Interviewer: The target is an SCP2 domain-containing protein from Deferribacterales: MENILNEAIQNYKGMSEKTTIYFIVDESIKKTVVADLDKLEVHDGKTVDNADCVCKISSNLFKKIWYENYKPGMKEIFSGELKTNNPEILQNFLKACGK

The starting binder is this nanobody, numbered sequentially along its chain: EVKLVESGGGLVQPGGSLRLSCAASGRSIINYNVGWYRQTPGKQRDLVAGILSSGSTIYGDSVKGRFTISRDNTKNTVYLQMNSLKPEDTAVYYCAAIRDDRVTDKYYRYWGQGTQVTVSS

Co-folded model of the target and the binder:
């Protein structure tokens, strides 16, 4: 997880507006990502009350998306491996990081 | 806040058909994704079929072509039509309603109590 977020900081190309994403990985690792127009900030734990996107994901699925160019879909929704209230924001964030 | 009750299970011979119903109460499920899952003793629940609020469907490989999921929002009910049943389809069948706008809430996913399907000669 830390390696993915470090790569995201280095590769981030920006988003059209400042966006917050709250990640919960393996139900235990909690990170708040602040995706500003030209930079990412990554914070431990929950540092905003109402993130624009909440994403609960397994580390295995995150690695597949990040390193294997895997595109999650309905299967992950019904399995519960990916839970998000805003899949469009998550998708745009991944694209901004070159994924 | 959504209560699900499965029905329509029972004993059926191989090659037979059953129609399972997942009746929801408490709230309309028009904006929910609904899945049918099955479980045999000692194993995890496997996705059998799913239907999004948009109407898009997905099926497990072992049931594709034999099972059909559908929704009737006016009756607040999701159905699983099971045709050409095999002994391997024997399981407890559960429905679940998924409310993705509540990702961190304990009420993100609601389960029914299950209905037994037994396929045996």
């Amino acid at each position: 997880m830390e390696n993915i977020l470090n790569e995201a900081i280095q590769n981030y190309k920006g988003m059209s507006e400042k966006t917050t994403i709250y990640f919960i990985v393996d139900e235990s690792i909690k990170k708040t990502v602040v995706a500003d127009l030209d930079k990412l900030e990554v914070h431990d734990g929950k540092t905003v009350d109402n993130a624009d996107c909440v994403c609960k994901i397994s580390s295995n699925l995150f690695k597949k998306i990040w390193y294997e160019n895997y595109k999650p879909g309905m299967k992950e929704i019904f399995s519960g491996e990916l839970k998000t209230n805003n899949p469009e924001i998550l998708q745009n964030f991944l694209k901004a990081c070159g994924k | 806040e959504v209560k699900l009750v499965e029905s329509g299970g029972g004993l059926v011979q191989p090659g037979g058909s059953l129609r399972l119903s997942c009746a929801a109460s408490g709230r309309s499920i028009i904006n929910y994704n609904v899945g049918w899952y099955r479980q045999t003793p000692g194993k995890q629940r496997d996705l059998v079929a799913g239907i999004l609020s948009s109407g898009s469907t997905i099926y497990g490989d072992s049931v594709k072509g034999r099972f059909t999921i559908s929704r009737d929002n006016t009756k607040n009910t999701v159905y699983l039509q099971m045709n050409s049943l095999k002994p391997e389809d024997t399981a407890v069948y559960y429905c679940a309603a998924i409310r993705d706008d509540r990702v961190t809430d304990k009420y993100y996913r609601y389960w029914g109590q299950g209905t037994q399907v037994t396929v045996s000669s």

All structures and outcomes here are computed predictions, and none comes from an experiment.

The first round changes the nanobody with Ile58His. What happens?

Designer: Ile58, in CDR2, rests against the target's Met74, Lys75 and Phe78. Histidine is predicted to destabilize the complex greatly, and no reliable binding arrangement emerges. A polar ring probably suits this largely greasy patch less well than isoleucine does.

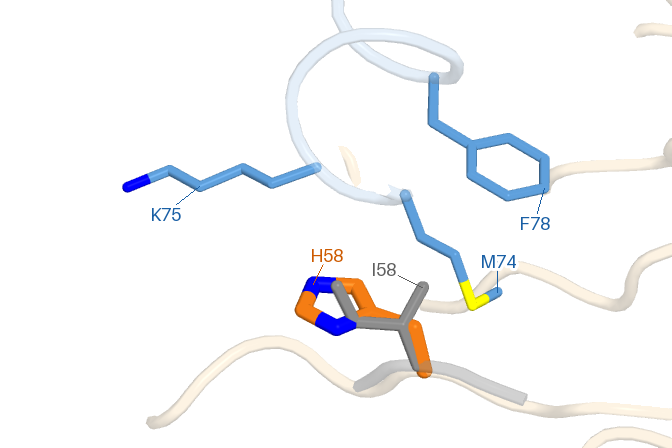
Ile58His near target Met74, Lys75 and Phe78, with the old side chain gray, the new one orange and target residues blue. The close-ups each come from a single predicted structure, whose polar contacts are dashed; a bond that most other predictions lack is treated as absent in the text.

Interviewer: What about Asp105Glu, in CDR3?

Designer: Asp105 has no consistent contact with the target in the starting design. Lengthening it by one carbon gives a large predicted loss. The nanobody's placement becomes uncertain, and the contacts don't explain why.

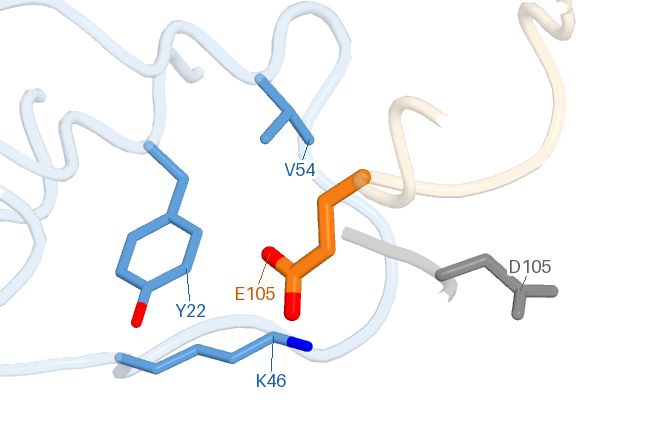
Asp105Glu overlaid on the earlier pose, with target Tyr22, Lys46 and Val54.

Interviewer: And Thr57Met?

Designer: Thr57, in CDR2, only grazes the target's Met74. The mutation is predicted to destabilize the complex, leaving no well-defined pose. So faint a contact offers little explanation.

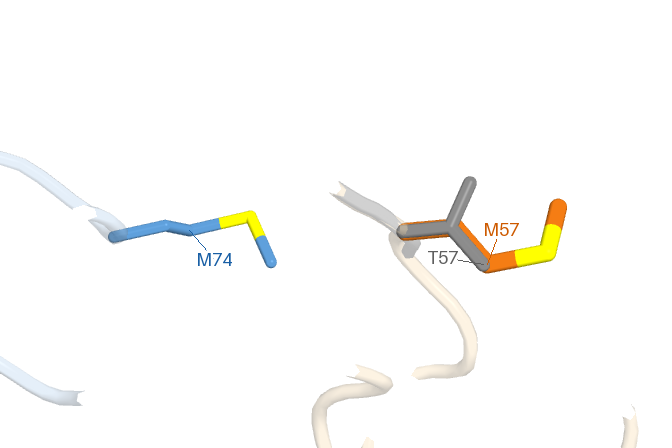
Thr57Met overlaid on the earlier pose, beside target Met74.

Interviewer: How does Leu52Ile + Asp101Leu + Arg109Thr fare?

Designer: Leu52, in CDR2, lies against target Met74 and Phe78. In CDR3, Asp101 brushes target Asn85, and Arg109 hydrogen-bonds to the backbone of target Ile77 and Phe78. The result is a predicted loss, with no dependable pose. Threonine may be too short to make arginine's bonds, though any of the three could be responsible.

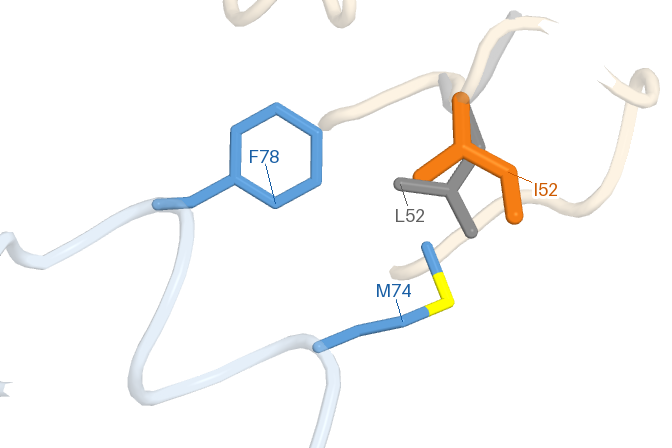
Leu52Ile overlaid on the earlier pose, with target Met74 and Phe78.

Interviewer: What comes of Leu52Met + Ser56Thr + Arg109Lys?

Designer: Leu52 and Arg109 start with those same contacts, while Ser56, in CDR2, just reaches target Met74. The predicted loss is large, and the binding geometry is unresolved. These mutations look conservative, but lysine has fewer hydrogen-bond donors than arginine and methionine is more flexible than leucine. Either difference might matter.

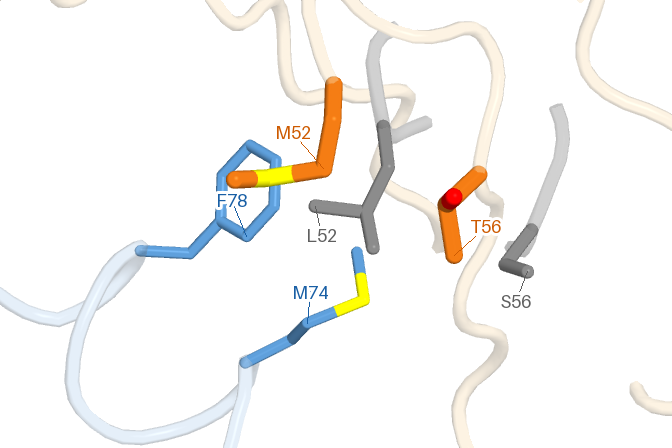
Leu52Met and Ser56Thr with target Met74 and Phe78.

Interviewer: And Asn33Asp + Leu52His + Tyr108Trp?

Designer: Asn33, in CDR1, joins Leu52 against target Phe78, and Tyr108, in CDR3, leans on target Lys83. This set is predicted to destabilize the complex severely, so the starting design remains the current lead. No trustworthy pose appears. Histidine may again be too polar for this patch, but its effect isn't isolated.

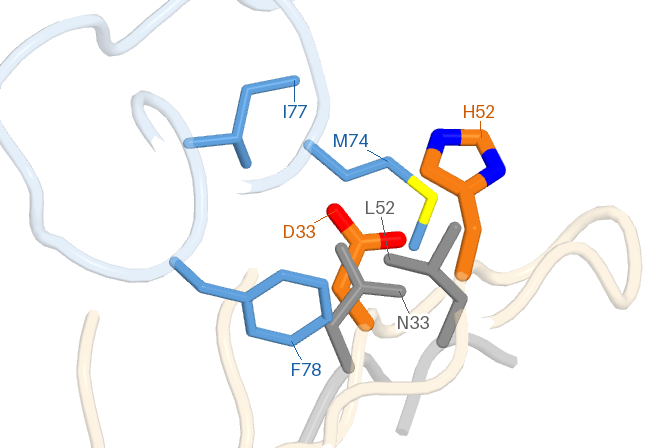
Leu52His and Asn33Asp with target Met74, Ile77 and Phe78.

Interviewer: What about Asn33Asp + Ser56Asp + Asp100Leu?

Designer: Asn33 contacts target Phe78, Ser56 skims target Met74, and Asp100, in CDR3, hardly reaches target Thr84 and Asn85. Together they give a large predicted gain, and this becomes the current lead.

The pose shifts. Asp33 stays on target Phe78, Asp56 settles against target Met74, and Leu100 covers target Val54, Lys56, Lys83, Thr84 and Asn85, taking over the first three from the nanobody's Val103. The nanobody's Leu52 also reaches target Ile77, and its Arg102 hydrogen-bonds to the backbone of target Asn50 and Ala51. Leucine plausibly suits the valine and the lysines' hydrocarbon stems better than aspartate does, but the credit belongs to all three mutations together.

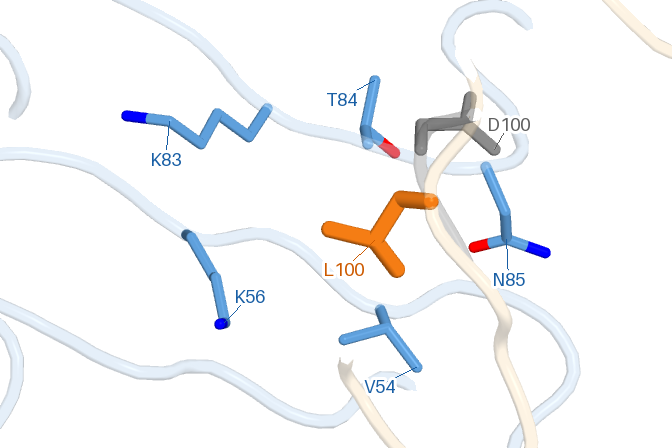
Asp100Leu with target Val54, Lys56, Lys83, Thr84 and Asn85, the old binder overlaid on the new pose.

Interviewer: From that lead, what does Gly35Tyr + Ile58Phe + Asp105Glu do?

Designer: Gly35, in CDR1, grazes target Phe78, and Ile58 meets target Met74, Lys75 and Phe78. Asp105 now lies against target Tyr22 and Ile24, with a salt bridge to target Lys46 and a backbone hydrogen bond to target Lys56. The outcome is a large predicted loss.

Glu105 keeps those contacts. Tyr35 presses on target Met74 and Phe78, while Phe58 retains only Met74. Some neighbors find new contacts, but the nanobody's Asp33 leaves target Phe78, its Tyr37 loses a hydrogen bond to that residue's backbone, and its Leu52 leaves target Met74. The two added rings may crowd this patch.

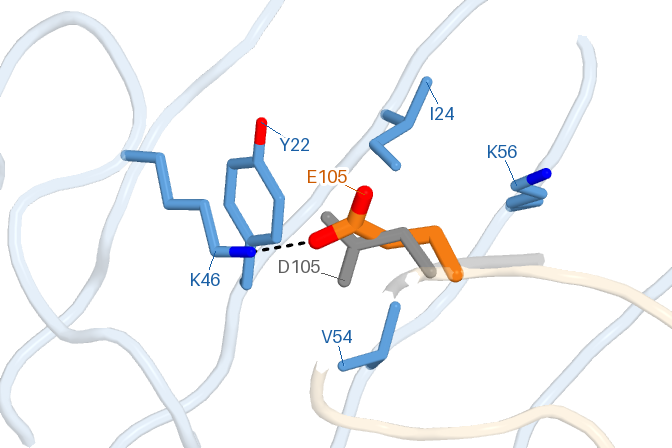
Asp105Glu with target Tyr22, Ile24, Lys46, Val54 and Lys56.

Interviewer: How about Asp33Glu + Ile51Phe + Val103Ile?

Designer: Asp33 sits against target Phe78, which Ile51, in CDR2, only brushes. Val103 makes a backbone hydrogen bond to target Lys46. The trio is predicted to destabilize the complex greatly, with no clear placement. All three side chains grow, so crowding is a possible cause.

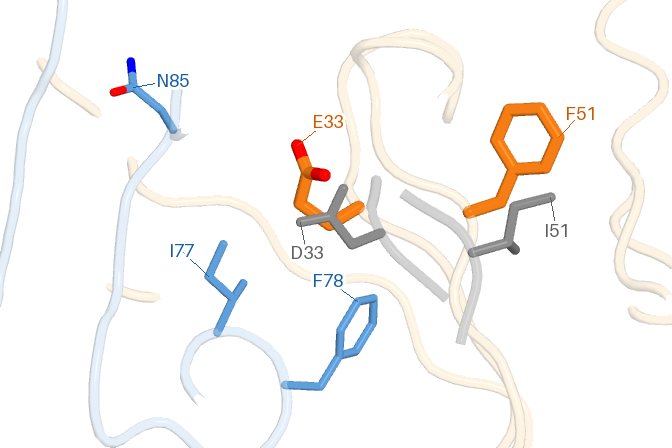
Asp33Glu and Ile51Phe with target Ile77, Phe78 and Asn85.

Interviewer: And Tyr107Lys alone?

Designer: Tyr107, in CDR3, rests on target Lys83. Replacing it brings a large predicted loss and an uncertain pose. An aromatic ring makes a good surface for a lysine to lie along, so the mutation probably removes that support while bringing two positive charges together.

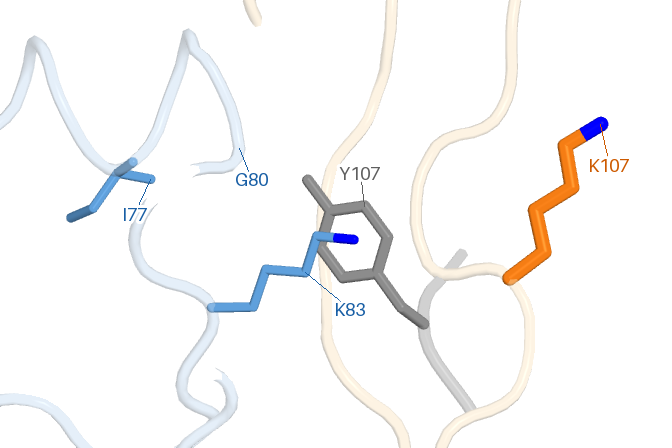
Tyr107Lys with target Ile77, Gly80 and Lys83.

Interviewer: What happens with Gly50Lys + Ile51Thr + Leu100Phe?

Designer: Gly50, in CDR2, lightly touches target Met74 and Phe78, and Ile51 grazes the latter. Leu100 covers the target strands around Val54. A large predicted loss follows, without a reliable pose. There may be no room for lysine in glycine's place, or for a rigid ring in leucine's.

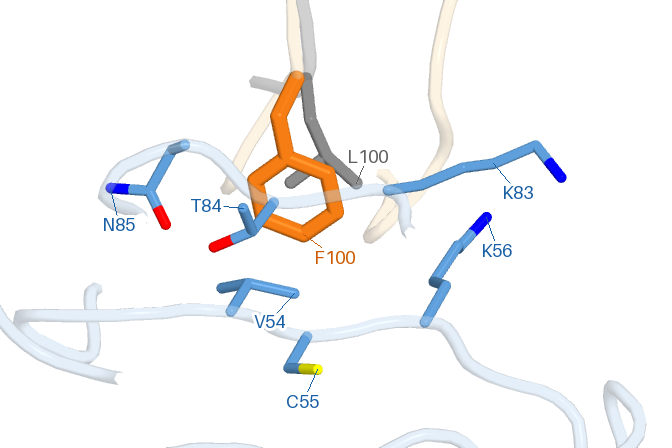
Leu100Phe overlaid on the earlier pose, with target Val54, Lys56, Lys83, Thr84 and Asn85.

Interviewer: And with Ile51Phe + Leu100Tyr + Arg102His?

Designer: Ile51 and Leu100 start as before. Arg102 bonds to the backbone of target Asn50 and Ala51 and lies against target Asn85. This round is predicted to destabilize the complex sharply, and no arrangement is convincing. Histidine lacks arginine's reach, though the other two rings could also be at fault.

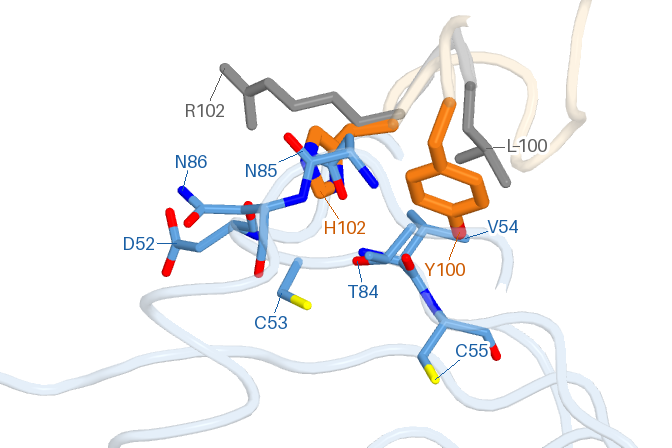
Leu100Tyr and Arg102His overlaid on the earlier pose, with target Asp52, Val54, Thr84 and Asn85.

Interviewer: What about Thr57Ala + Leu100Lys + Arg109Leu?

Designer: Thr57 skims target Met74, Leu100's partners include target Lys56 and Lys83, and Arg109 bonds to the backbone of target Phe78. The predicted loss is large, and the pose is unresolved. Lys100 might be repelled by the target's lysines, and a leucine side chain cannot supply arginine's hydrogen bond.

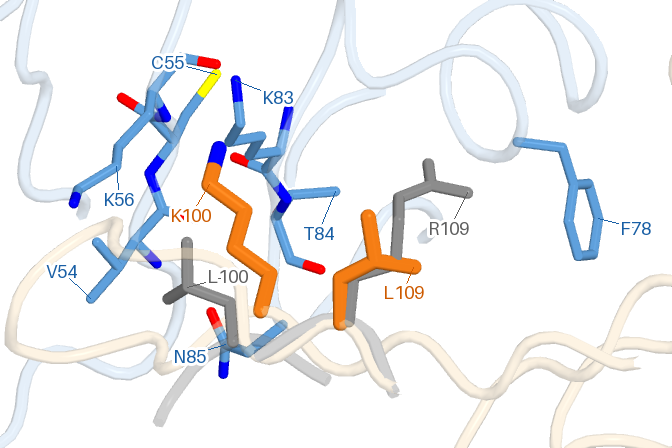
Leu100Lys and Arg109Leu overlaid on the earlier pose, with target Val54, Lys56, Phe78 and Lys83.

Interviewer: How does Ile51Leu do by itself?

Designer: Ile51 has only its glancing contact with target Phe78. The swap is predicted to destabilize the complex greatly. Leu51 touches just as lightly, and the nanobody's Tyr37 gains contact with target Phe78. However, its Leu100 leaves target Lys56, and its Arg102 loses the bond to target Asn50. Isoleucine's shape may help position the binding loops indirectly.

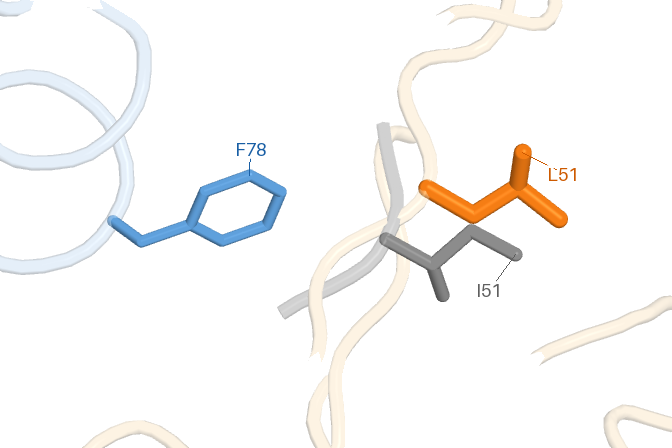
Ile51Leu beside target Phe78.

Interviewer: And Gly35Tyr + Ile51Lys + Asp105Leu?

Designer: Gly35 and Ile51 both graze target Phe78, while Asp105 engages target Tyr22, Ile24, Lys46 and Lys56. This is a large predicted loss, so the lead from round seven stands. There is no dependable pose to inspect. Leucine cannot form the salt bridge, but bulk at nanobody position 35 or charge at 51 could matter as much.

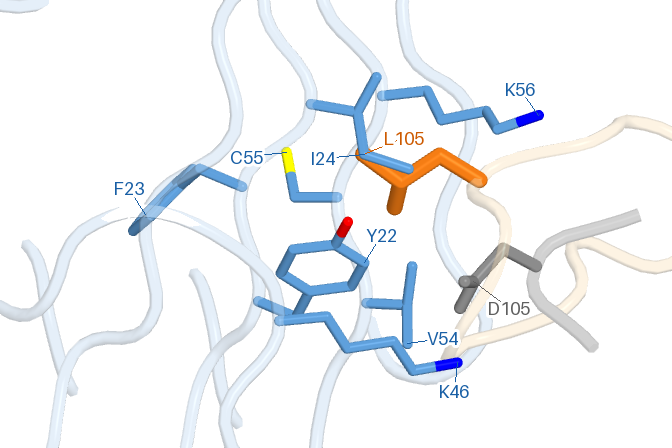
Asp105Leu overlaid on the earlier pose, with target Tyr22, Ile24, Lys46, Val54 and Lys56.

Interviewer: What does Asp105Glu alone do to the current lead?

Designer: Asp105 starts with those same partners, including its salt bridge to target Lys46. Glutamate is predicted to stabilize the complex, and it is carried forward in a new lead.

Glu105 keeps aspartate's interactions and adds packing against target Lys46 and Val54. The extra carbon probably improves the fit while preserving the charge. The same mutation gives a large predicted loss in round two, so its value seems to depend on the shifted pose. This also points to the aromatic mutations as the likelier trouble in round eight.

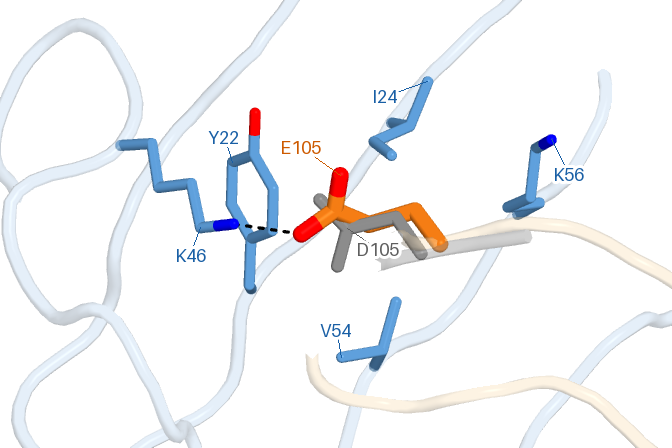
Asp105Glu among target Tyr22, Ile24, Lys46, Val54 and Lys56.

Interviewer: How about Gly50Trp + Ile98Trp + Leu100Ser?

Designer: Gly50 brushes target Met74 and Phe78, Ile98, in CDR3, lies against target Phe78, and Leu100 now contacts target Val54, Lys56 and Thr84. The set is predicted to destabilize the complex severely, leaving the placement unclear. Two tryptophans may overfill the space around the phenylalanine, while serine offers little of leucine's nonpolar surface.

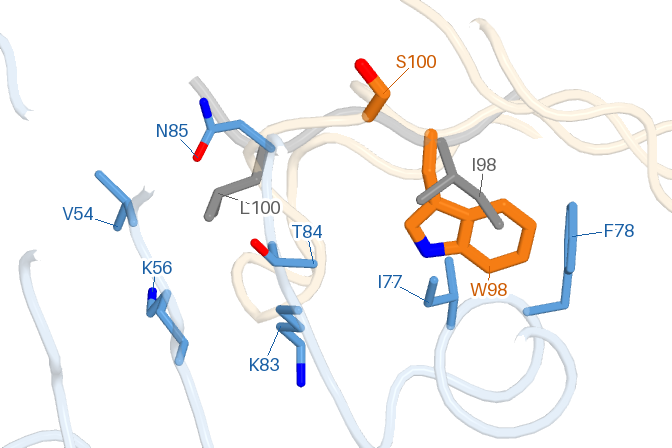
Leu100Ser and Ile98Trp overlaid on the earlier pose, with target Val54, Lys56, Ile77, Phe78 and Thr84.

Interviewer: And Asp33Phe + Ile58Pro + Arg102Lys?

Designer: Asp33 touches target Phe78, Ile58 spans target Met74, Lys75 and Phe78, and Arg102 engages target Asn50, Ala51 and Asn85. Predicted stability is about unchanged, so the current lead stays.

Phe33 reaches target Ile77, Phe78 and Pro87, whereas Pro58 keeps only target Met74. Lys102 hydrogen-bonds to target Asn50 and the backbone of Ala51, and rests on target Val54 and Asn85. The nanobody's Ile98 replaces its Leu52 against target Ile77, and its Glu105 loses the added packing. Gains and losses may simply cancel.

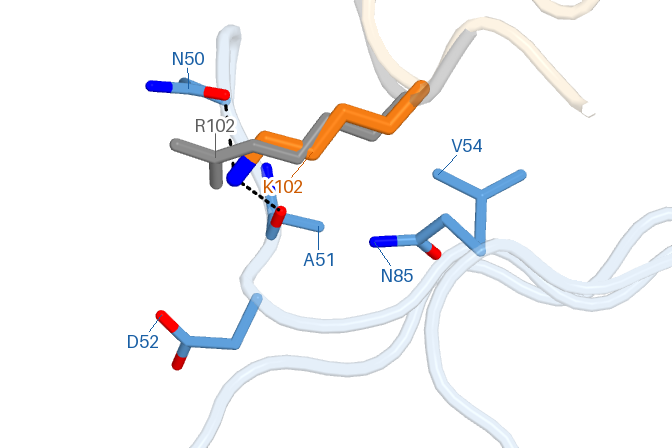
Arg102Lys with target Asn50, Ala51, Asp52, Val54 and Asn85.

Interviewer: Which design is best overall?

Designer: The lead from round sixteen, carrying Asn33Asp + Ser56Asp + Asp100Leu + Asp105Glu. It shows a large predicted gain over the start, with a confidently modelled interface. Its sequence is: EVKLVESGGGLVQPGGSLRLSCAASGRSIINYDVGWYRQTPGKQRDLVAGILSSGDTIYGDSVKGRFTISRDNTKNTVYLQMNSLKPEDTAVYYCAAIRLDRVTEKYYRYWGQGTQVTVSS

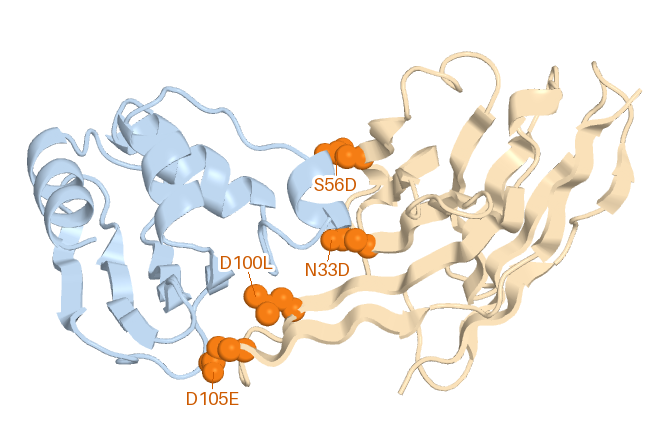
The whole final complex, with the target pale blue, the binder pale orange and side chains that differ from the start as orange spheres.

Interviewer: What does this target want from a binder?

Designer: The predictions favor a snug, mostly aliphatic surround for the target's helical Met74 and Phe78. The nanobody supplies it with Leu52, Ile58, Ile98 and framework Leu47, while its Arg109 and framework Tyr37 hydrogen-bond to the phenylalanine's backbone. Nanobody position 33 appears more permissive, taking aspartate or phenylalanine in suitable combinations.

On the target's strands and neighboring loops, they favor a CDR3 with a medium-sized nonpolar residue such as leucine at 100 and a long, positive hydrogen-bond donor at 102. Tyrosine at 107 lies against target Lys83, and glutamate at 105 is preferred once that position pairs with target Lys46.

They disfavor histidine at nanobody position 58, lysine at 107, and even leucine in place of Ile51, although that residue scarcely meets the target. Bulk at the nanobody's Gly35 or Gly50, aromatic or polar replacements for its Leu100, and changes to its Leu52 or Arg109 also look best avoided, though that evidence comes only from combined mutations.